# Mutating a minibinder against a YrbI-family phosphatase

The target was 3-deoxy-D-manno-octulosonate 8-phosphate phosphatase, a YrbI-family enzyme from Stappiaceae, and the sequence used may represent one domain of it. The binding site combined the target's N-terminus with helices, loops and a short stretch of strand from its C-terminal half. The minibinder had 66 residues and approached this surface with two helices. All structures were computed rather than measured, so every effect on binding is a prediction.

Target sequence: MVQIKALVTDFDGVHTDNTVLVDEEGREFVSCSRRDGMGIELLREKGLHLLILSREANPVVRARARKLRMEVMHHVLDKLPALDDWRREAQLQWEEIAYIGDDINDIDCLKACGLGAVPADAHKDAKVYADLVLTENGGKGAIRELCDYLLANDLVLTP

Starting binder sequence: GDDDDEEDARYRAARRRALRQLLARLLEAAEMMAESGALDDPEGREVLAEAMVIFIEKFLKMYPRR

The two are predicted to dock like this:
Amino acid sequence: MVQIKALVTDFDGVHTDNTVLVDEEGREFVSCSRRDGMGIELLREKGLHLLILSREANPVVRARARKLRMEVMHHVLDKLPALDDWRREAQLQWEEIAYIGDDINDIDCLKACGLGAVPADAHKDAKVYADLVLTENGGKGAIRELCDYLLANDLVLTP
Amino acid sequence: GDDDDEEDARYRAARRRALRQLLARLLEAAEMMAESGALDDPEGREVLAEAMVIFIEKFLKMYPRR
Repeated sequence: MVQIKALVTDFDGVHTDNTVLVDEEGREFVSCSRRDGMGIELLREKGLHLLILSREANPVVRARARKLRMEVMHHVLDKLPALDDWRREAQLQWEEIAYIGDDINDIDCLKACGLGAVPADAHKDAKVYADLVLTENGGKGAIRELCDYLLANDLVLTP
Repeated sequence: GDDDDEEDARYRAARRRALRQLLARLLEAAEMMAESGALDDPEGREVLAEAMVIFIEKFLKMYPRR
């Protein structure tokens, strides 16, 4: 049985609920789940590689990655080649990667990774290609649910 | 040996559970697509067939027959 050694996440619709608060001066704010942060900490303690892979240019992606001590690739137009480069450098096989995304631009990565997961409120086309459809929504604990799933099903072992 | 037999049995049980989960996921995907009307079109049926192939290929790679 192959073990998961990395968690790769999209940002919008996964760390966030795909909404933004905008004030009258045009400042933008996003909301992220504290529960997700605890789940990621548990996986880091197991030695997993952790990556946020996003097309989003907003600096909030980098700030979230720093807070969670995750690697980050942002401004990524085509996610699959970028993920392939990253996994090769980390010496990971596709089967060892769990991926969580929520939209059409995540489909190629959902297909390629050993475990493709989506939040409950993901785009219907992304759900079709997901090995696991979570019960929690993006930004509302979906990442935590995936972390708990990996731990509960012995897909992540202490090195 | 007895230890090898027990490990083989445990592996086959895990493989069978994974296969049942795969089939349940495929039924969920098909039901979801039927409810949305996606299976009325040849393109939607092709998407489902592609997803089935992908899930089966992942299963065979993760749980190879011994």

In the starting model, binder helix 1 lay against target Lys127, Val128, Ala130 and Asp131. Helix 2 ran across target Tyr129, Lys111 and Asp131 toward Glu95 and Val2, and the following loop met target Met1. Each candidate was made from, and compared with, the parent sequence, meaning the best design up to that point. All mutations were in the binder.

## 1. K58Q

K58Q made the modelled interface deteriorate sharply, and the candidate could not be placed reliably on the target. In the parent, Lys58 of helix 2 formed a salt bridge with target Asp131, hydrogen-bonded to the backbone of Leu110 and Cys113, and rested against Lys111. Glutamine can donate hydrogen bonds but is shorter and uncharged, so it probably could not replace an ammonium group held between a carboxylate and backbone carbonyls. Lys58 was retained.

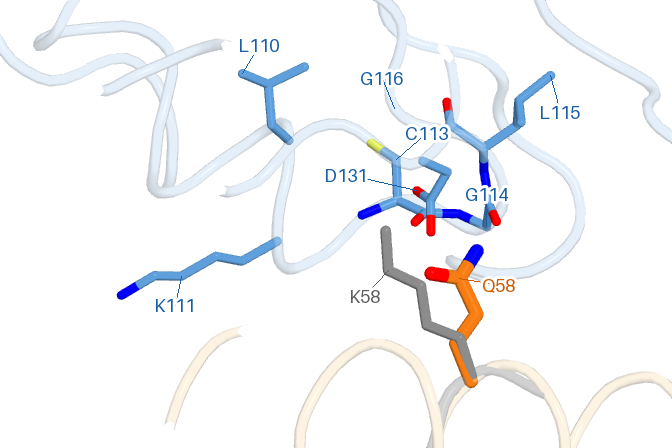
K58Q overlaid on the parent's pose near target Leu110, Cys113 and Asp131, with the old side chain in gray, the new one in orange and target residues in blue. Throughout, dashed lines are the polar contacts of just the one model drawn; a bond that most other predictions lack is treated as absent in the text.

## 2. A29L

Predicted affinity increased with A29L. Ala29, in helix 1, had only grazed target Val128, whereas leucine settled against it. The added hydrophobic contact apparently outweighed the loss of contact between binder Met32 and target Lys127. This candidate became the parent sequence.

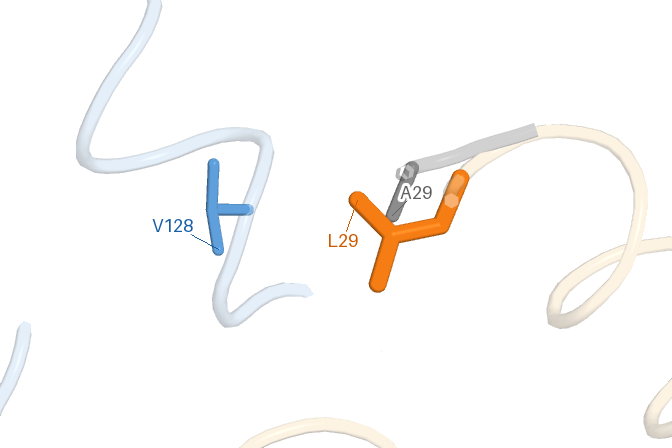
A29L beside target Val128.

## 3. F55V

The F55V candidate was predicted to bind worse. Phe55, in helix 2, had covered target Tyr129, Ala130 and Asp131, while valine just brushed Ala130 and Asp131. New contacts from binder Met32 to target Lys127 and from binder Ala51 to target Val128 did not compensate. Valine may have been too short here, and its β-branching is also unfavorable in helices. The parent was kept.

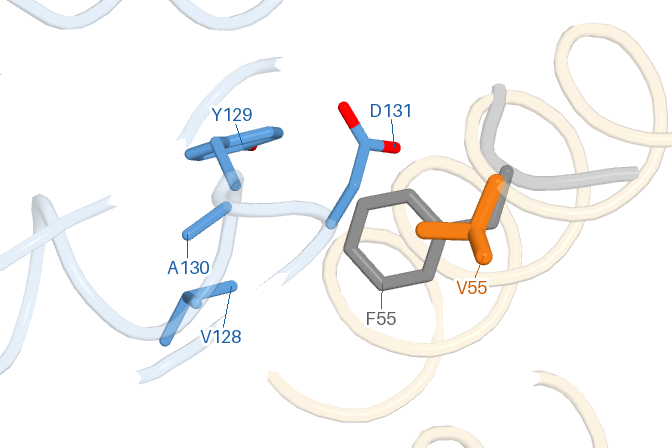
F55V facing target Val128, Tyr129, Ala130 and Asp131.

## 4. R10I + R25I

With R10I + R25I, predicted affinity decreased greatly, and no dependable binding arrangement emerged. Both positions lay in helix 1. Arg10 had no persistent contact with the target, but Arg25 had hydrogen-bonded to the backbone of target Lys127 and Ala130 and leaned on Asp131. An isoleucine side chain cannot make such bonds, so R25I was the likelier cause, although the mutations were not separated. Neither was kept.

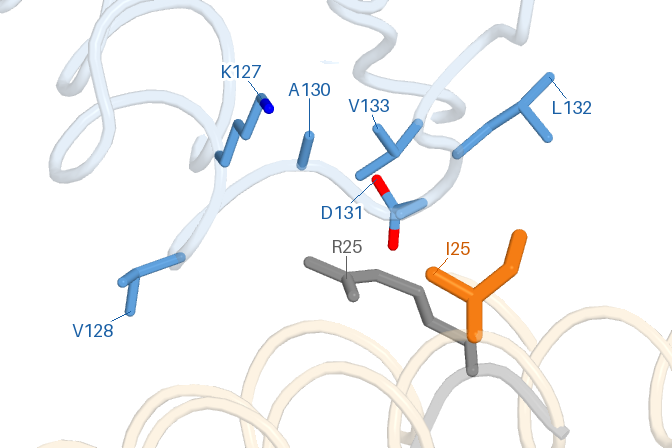
R25I overlaid on the parent's pose near target Lys127, Ala130 and Asp131.

## 5. I54F

I54F left predicted affinity about the same. Like isoleucine, the new ring in helix 2 lay against target Lys111 and Tyr129. Binder Lys58 gained a hydrogen bond to the backbone of target Gly114, and binder Met32 regained target Lys127. However, binder Glu50 lost its salt bridge to Lys111 and its hydrogen bond to Tyr129, and binder Tyr11 left target Met1. Gains and losses seemed to cancel, and Ile54 stayed.

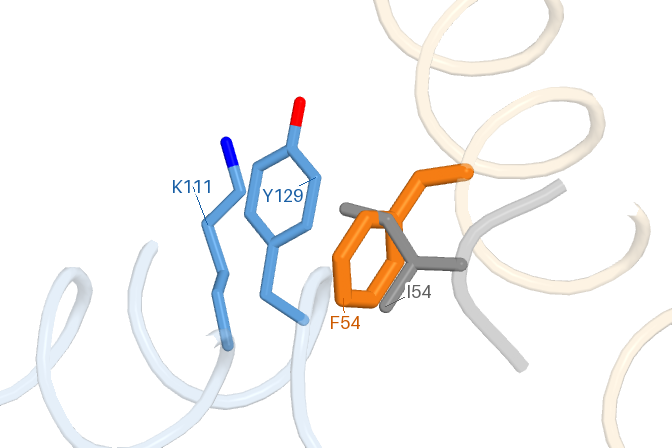
I54F beside target Lys111 and Tyr129.

## 6. A14R + R25H

The modelled interface deteriorated markedly with A14R + R25H. In helix 1, Arg14 made fuller contact with target Met1 than alanine had. His25 kept the hydrogen bond to the backbone of target Ala130 and the contact with Asp131, but lost the bond to Lys127. Binder Met62 also parted from target Glu95. Shorter and mostly neutral, histidine was plausibly a poor substitute for arginine, though a cost from A14R could not be excluded. The parent was unchanged.

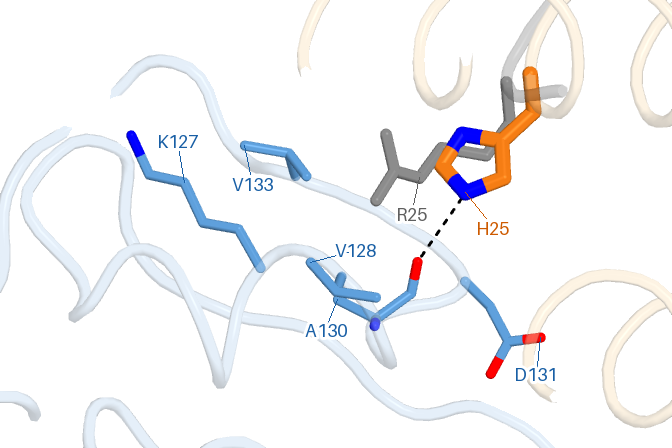
R25H near target Lys127, Ala130 and Asp131.

## 7. L29Y + Y63Q

L29Y + Y63Q was predicted to bind far worse, with its position on the target left uncertain. Leu29 of helix 1 had sat against target Val128, and Tyr63, in the loop after helix 2, against target Met1. The mutations put a bulkier, partly polar ring at the first site and removed an aromatic surface from the second. Either could have disturbed hydrophobic packing, and both were discarded.

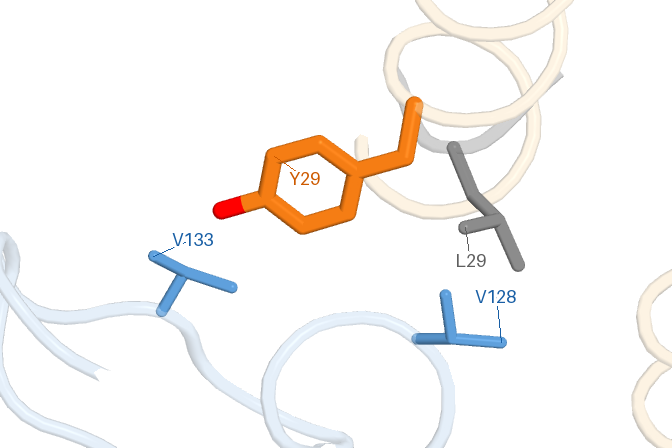
L29Y overlaid on the parent's pose near target Val128 and Val133.

## 8. K58M

For K58M, predicted affinity decreased steeply, and the modelling gave no trustworthy complex. Methionine resembles the hydrocarbon stem of lysine but cannot form a salt bridge with target Asp131 or donate hydrogen bonds to the backbone of Leu110 and Cys113. Together with K58Q, this suggested that the position needed a positive tip, and that neither polarity nor a long chain alone sufficed. Lys58 remained.

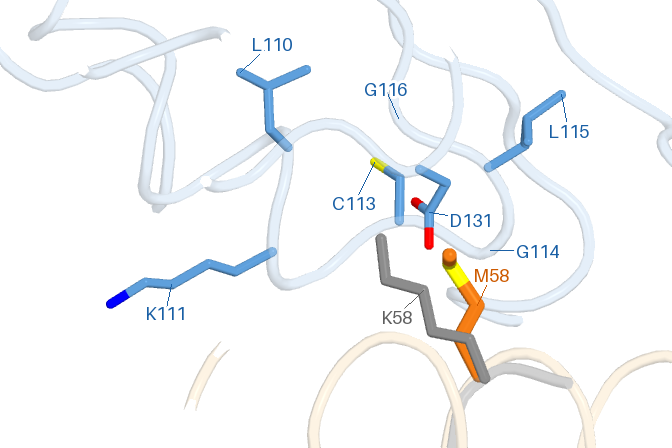
K58M overlaid on the parent's pose near target Leu110, Cys113 and Asp131.

## 9. R17P + E50A + M62K

R17P + E50A + M62K caused the modelled interface to deteriorate. Position 17 had no lasting target contact before or after, but proline can disrupt a helix. In helix 2, Ala50 lost the glutamate's salt bridge with target Lys111 and its hydrogen bond and contact with Tyr129. Lys62 hydrogen-bonded to the backbone of target Gly114, giving up the methionine's contacts with Val2 and Glu95, including a main-chain hydrogen bond to Val2. Binder Tyr11 also lost target Met1. With several plausible causes, no single mutation could be blamed, and none was carried forward.

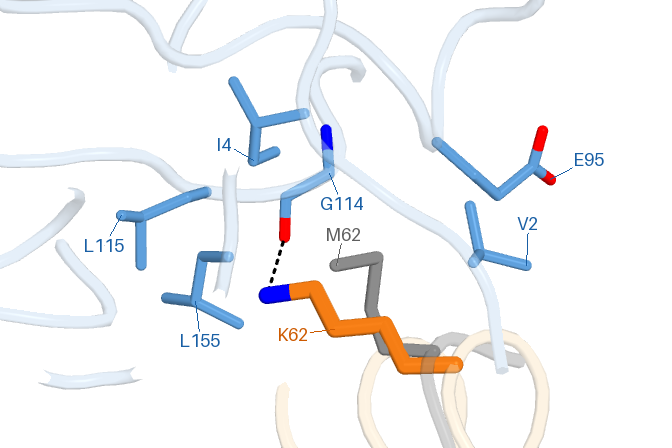
M62K near target Val2, Glu95 and Gly114.

## 10. A51L + K61T

The candidate carrying A51L + K61T was predicted to bind much worse, and its docking was unreliable. In helix 2, Ala51 had sat directly against target Tyr129, where leucine may have lacked room. Lys61 had formed a salt bridge with target Glu95, which the short, neutral threonine could not provide. Crowding, loss of charge pairing or both could have been responsible. The parent sequence was retained.

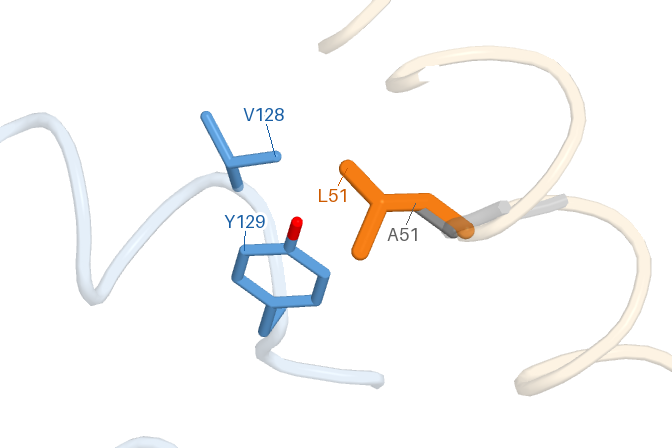
A51L overlaid on the parent's pose near target Val128 and Tyr129.

## 11. A14L + M62R

The modelled interface improved with A14L + M62R. Leu14 of helix 1 rested against target Met1, which alanine had scarcely reached. Arg62 of helix 2 preserved the main-chain hydrogen bond to target Val2, added hydrogen bonds to the backbone of Val2 and Glu95, and contacted Ile4. Binder Lys58 lost its contact with target Lys111. Arginine's long stem and multiple donors appeared to suit this mix of hydrophobic side chains and exposed carbonyls, though the credit could not be divided between the mutations. Both entered the parent sequence.

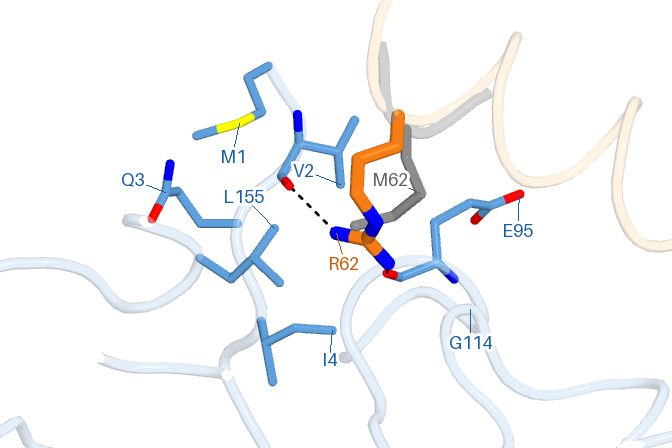
M62R near target Val2, Ile4 and Glu95.

## 12. A18G + D41S + F55M

Predicted affinity increased with A18G + D41S + F55M. Neither position 18, in helix 1, nor position 41, in the connecting loop, consistently touched the target before or after. Met55 only skimmed target Val128 through Asp131, making lighter contact than phenylalanine had, so the mutated residues' own contacts did not explain the result.

Elsewhere, binder Leu14 reached target Asp154 and binder Arg17 hydrogen-bonded to the backbone of target Asn153, while binder Arg62 lost its packing against target Val2. Helix 1 may have seated differently. All three mutations were carried forward as the new parent sequence.

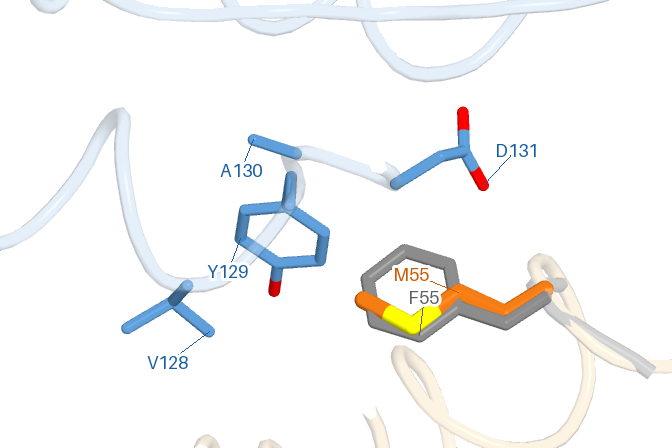
F55M facing target Val128, Tyr129, Ala130 and Asp131.

## 13. R25Y + Y63V

R25Y + Y63V brought a large decrease in predicted affinity. Like histidine before it, Tyr25 kept the hydrogen bond to the backbone of target Ala130 and the contact with Asp131, but not the bond to Lys127. Val63 hardly reached target Met1. Binder Tyr11 lost Met1 as well, and the Leu14 contact and Arg17 hydrogen bond gained in the previous candidate disappeared. Closer contact of binder Val47 and Met55 with target Tyr129 did not make up for this.

Every replacement of Arg25 had accompanied a large predicted loss, which pointed to a need for arginine, although each came with a second mutation. The parent was kept.

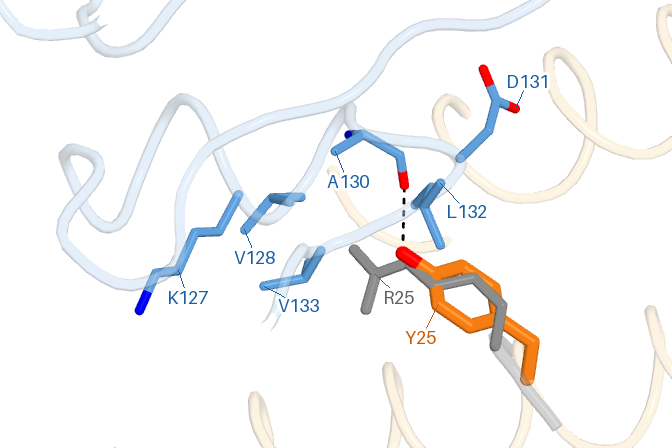
R25Y near target Lys127, Ala130 and Asp131.

## 14. Q21N + R62I

With Q21N + R62I, the binder was predicted to bind worse. Gln21 of helix 1 had hydrogen-bonded to target Tyr149 and Asn153, and asparagine, one methylene shorter, only grazed them. Ile62 kept the main-chain bond to target Val2 and lay against that residue, but lost the arginine's hydrogen bonds to the backbone of Val2, Glu95 and Gly114 and its contacts with Ile4 and Leu155. Binder Arg17 also lost its bond to target Asn153. Both mutations removed polar interactions, so either may have contributed, and neither was adopted.

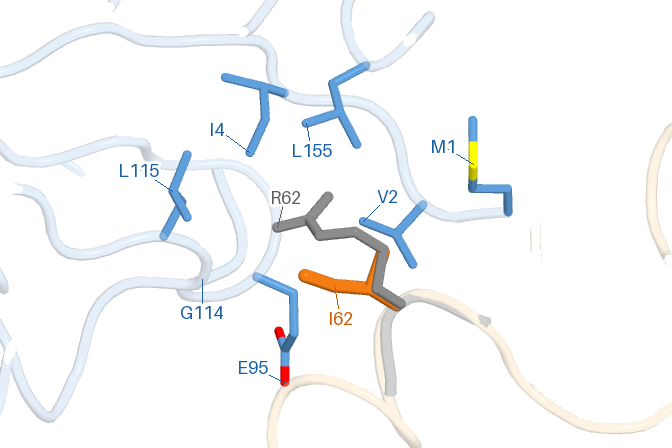
R62I near target Val2, Ile4, Glu95, Gly114 and Leu155.

## 15. Q21M + M55R

The modelled interface deteriorated with Q21M + M55R. Met21 touched target Tyr149 but lacked the glutamine's hydrogen bonds. Arg55 formed new ones to the backbone of target Val128 and Ala130, yet binder Arg25 lost its bond to target Lys127, perhaps because the two arginines competed for one stretch of backbone. Binder Leu14 and Arg17 also drew away from target Asp154 and Asn153, while binder Arg62 gained target Met1. The mutations' separate effects were unresolved, and the parent was retained.

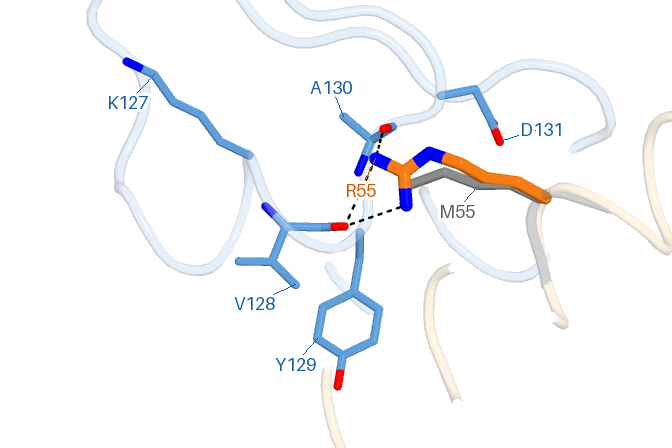
M55R near target Lys127, Val128 and Ala130.

## 16. L29Y

The L29Y candidate was predicted to bind far worse. Tyr29 still lay against target Val128 and even added a hydrogen bond to its backbone. However, binder Leu14, Arg17 and Glu50 lost their packing against target Asp154, Asn153 and Tyr129, respectively. The larger ring probably shifted the binder at the expense of distant contacts. Being a single mutation, it also suggested that L29Y could have accounted for much of the loss in candidate 7. Leu29 was kept.

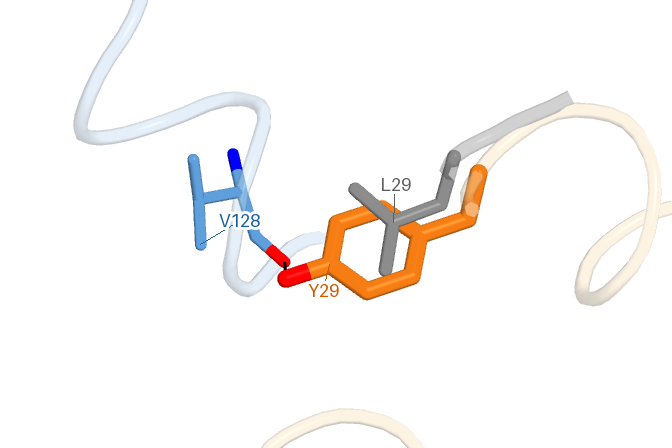
L29Y beside target Val128.

## The resulting design

The best design overall was candidate 12, which differed from the start by A14L + A18G + A29L + D41S + F55M + M62R. It was predicted to bind far better than the starting binder, and its interface was modelled with confidence.

Final binder sequence: GDDDDEEDARYRALRRRGLRQLLARLLELAEMMAESGALDSPEGREVLAEAMVIMIEKFLKRYPRR

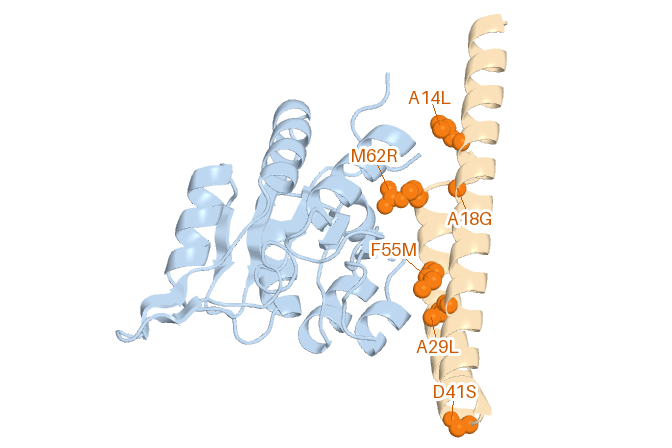
The whole final complex, with the target in pale blue, the binder in pale orange and the side chains that differ from the start as orange spheres.

## What the predictions favored at this site

The predictions favored long, positively charged binder side chains directed at the target's exposed backbone. The clearest case was Lys58, which joined target Asp131 to the backbone around Leu110 and Cys113. Arg25, at target Lys127 and Ala130, and Arg62, at target Val2, Glu95 and Gly114, fitted the same pattern, though they were only changed alongside other mutations. Similarly indirect evidence supported binder Gln21 at target Tyr149 and Asn153, Glu50 at Lys111 and Tyr129, and Lys61 at Glu95.

Hydrophobic positions appeared to depend on size. Target Val128 favored leucine at binder position 29 over alanine or tyrosine. Near target Tyr129, position 54 accepted isoleucine or phenylalanine, position 55 fared better with phenylalanine than valine and carried methionine in the best design, and position 51 seemed safest as alanine. At the edge of the site, binder Tyr11 and Tyr63 covered target Met1, while Leu14 and Arg17 reached target Asp154 and Asn153.

The models argued most directly against a neutral residue at position 58, tyrosine at 29 and valine at 55, and more tentatively against replacing Arg25, Gln21 or Tyr63. A new hydrogen bond was not enough to increase predicted affinity when established contacts were lost elsewhere.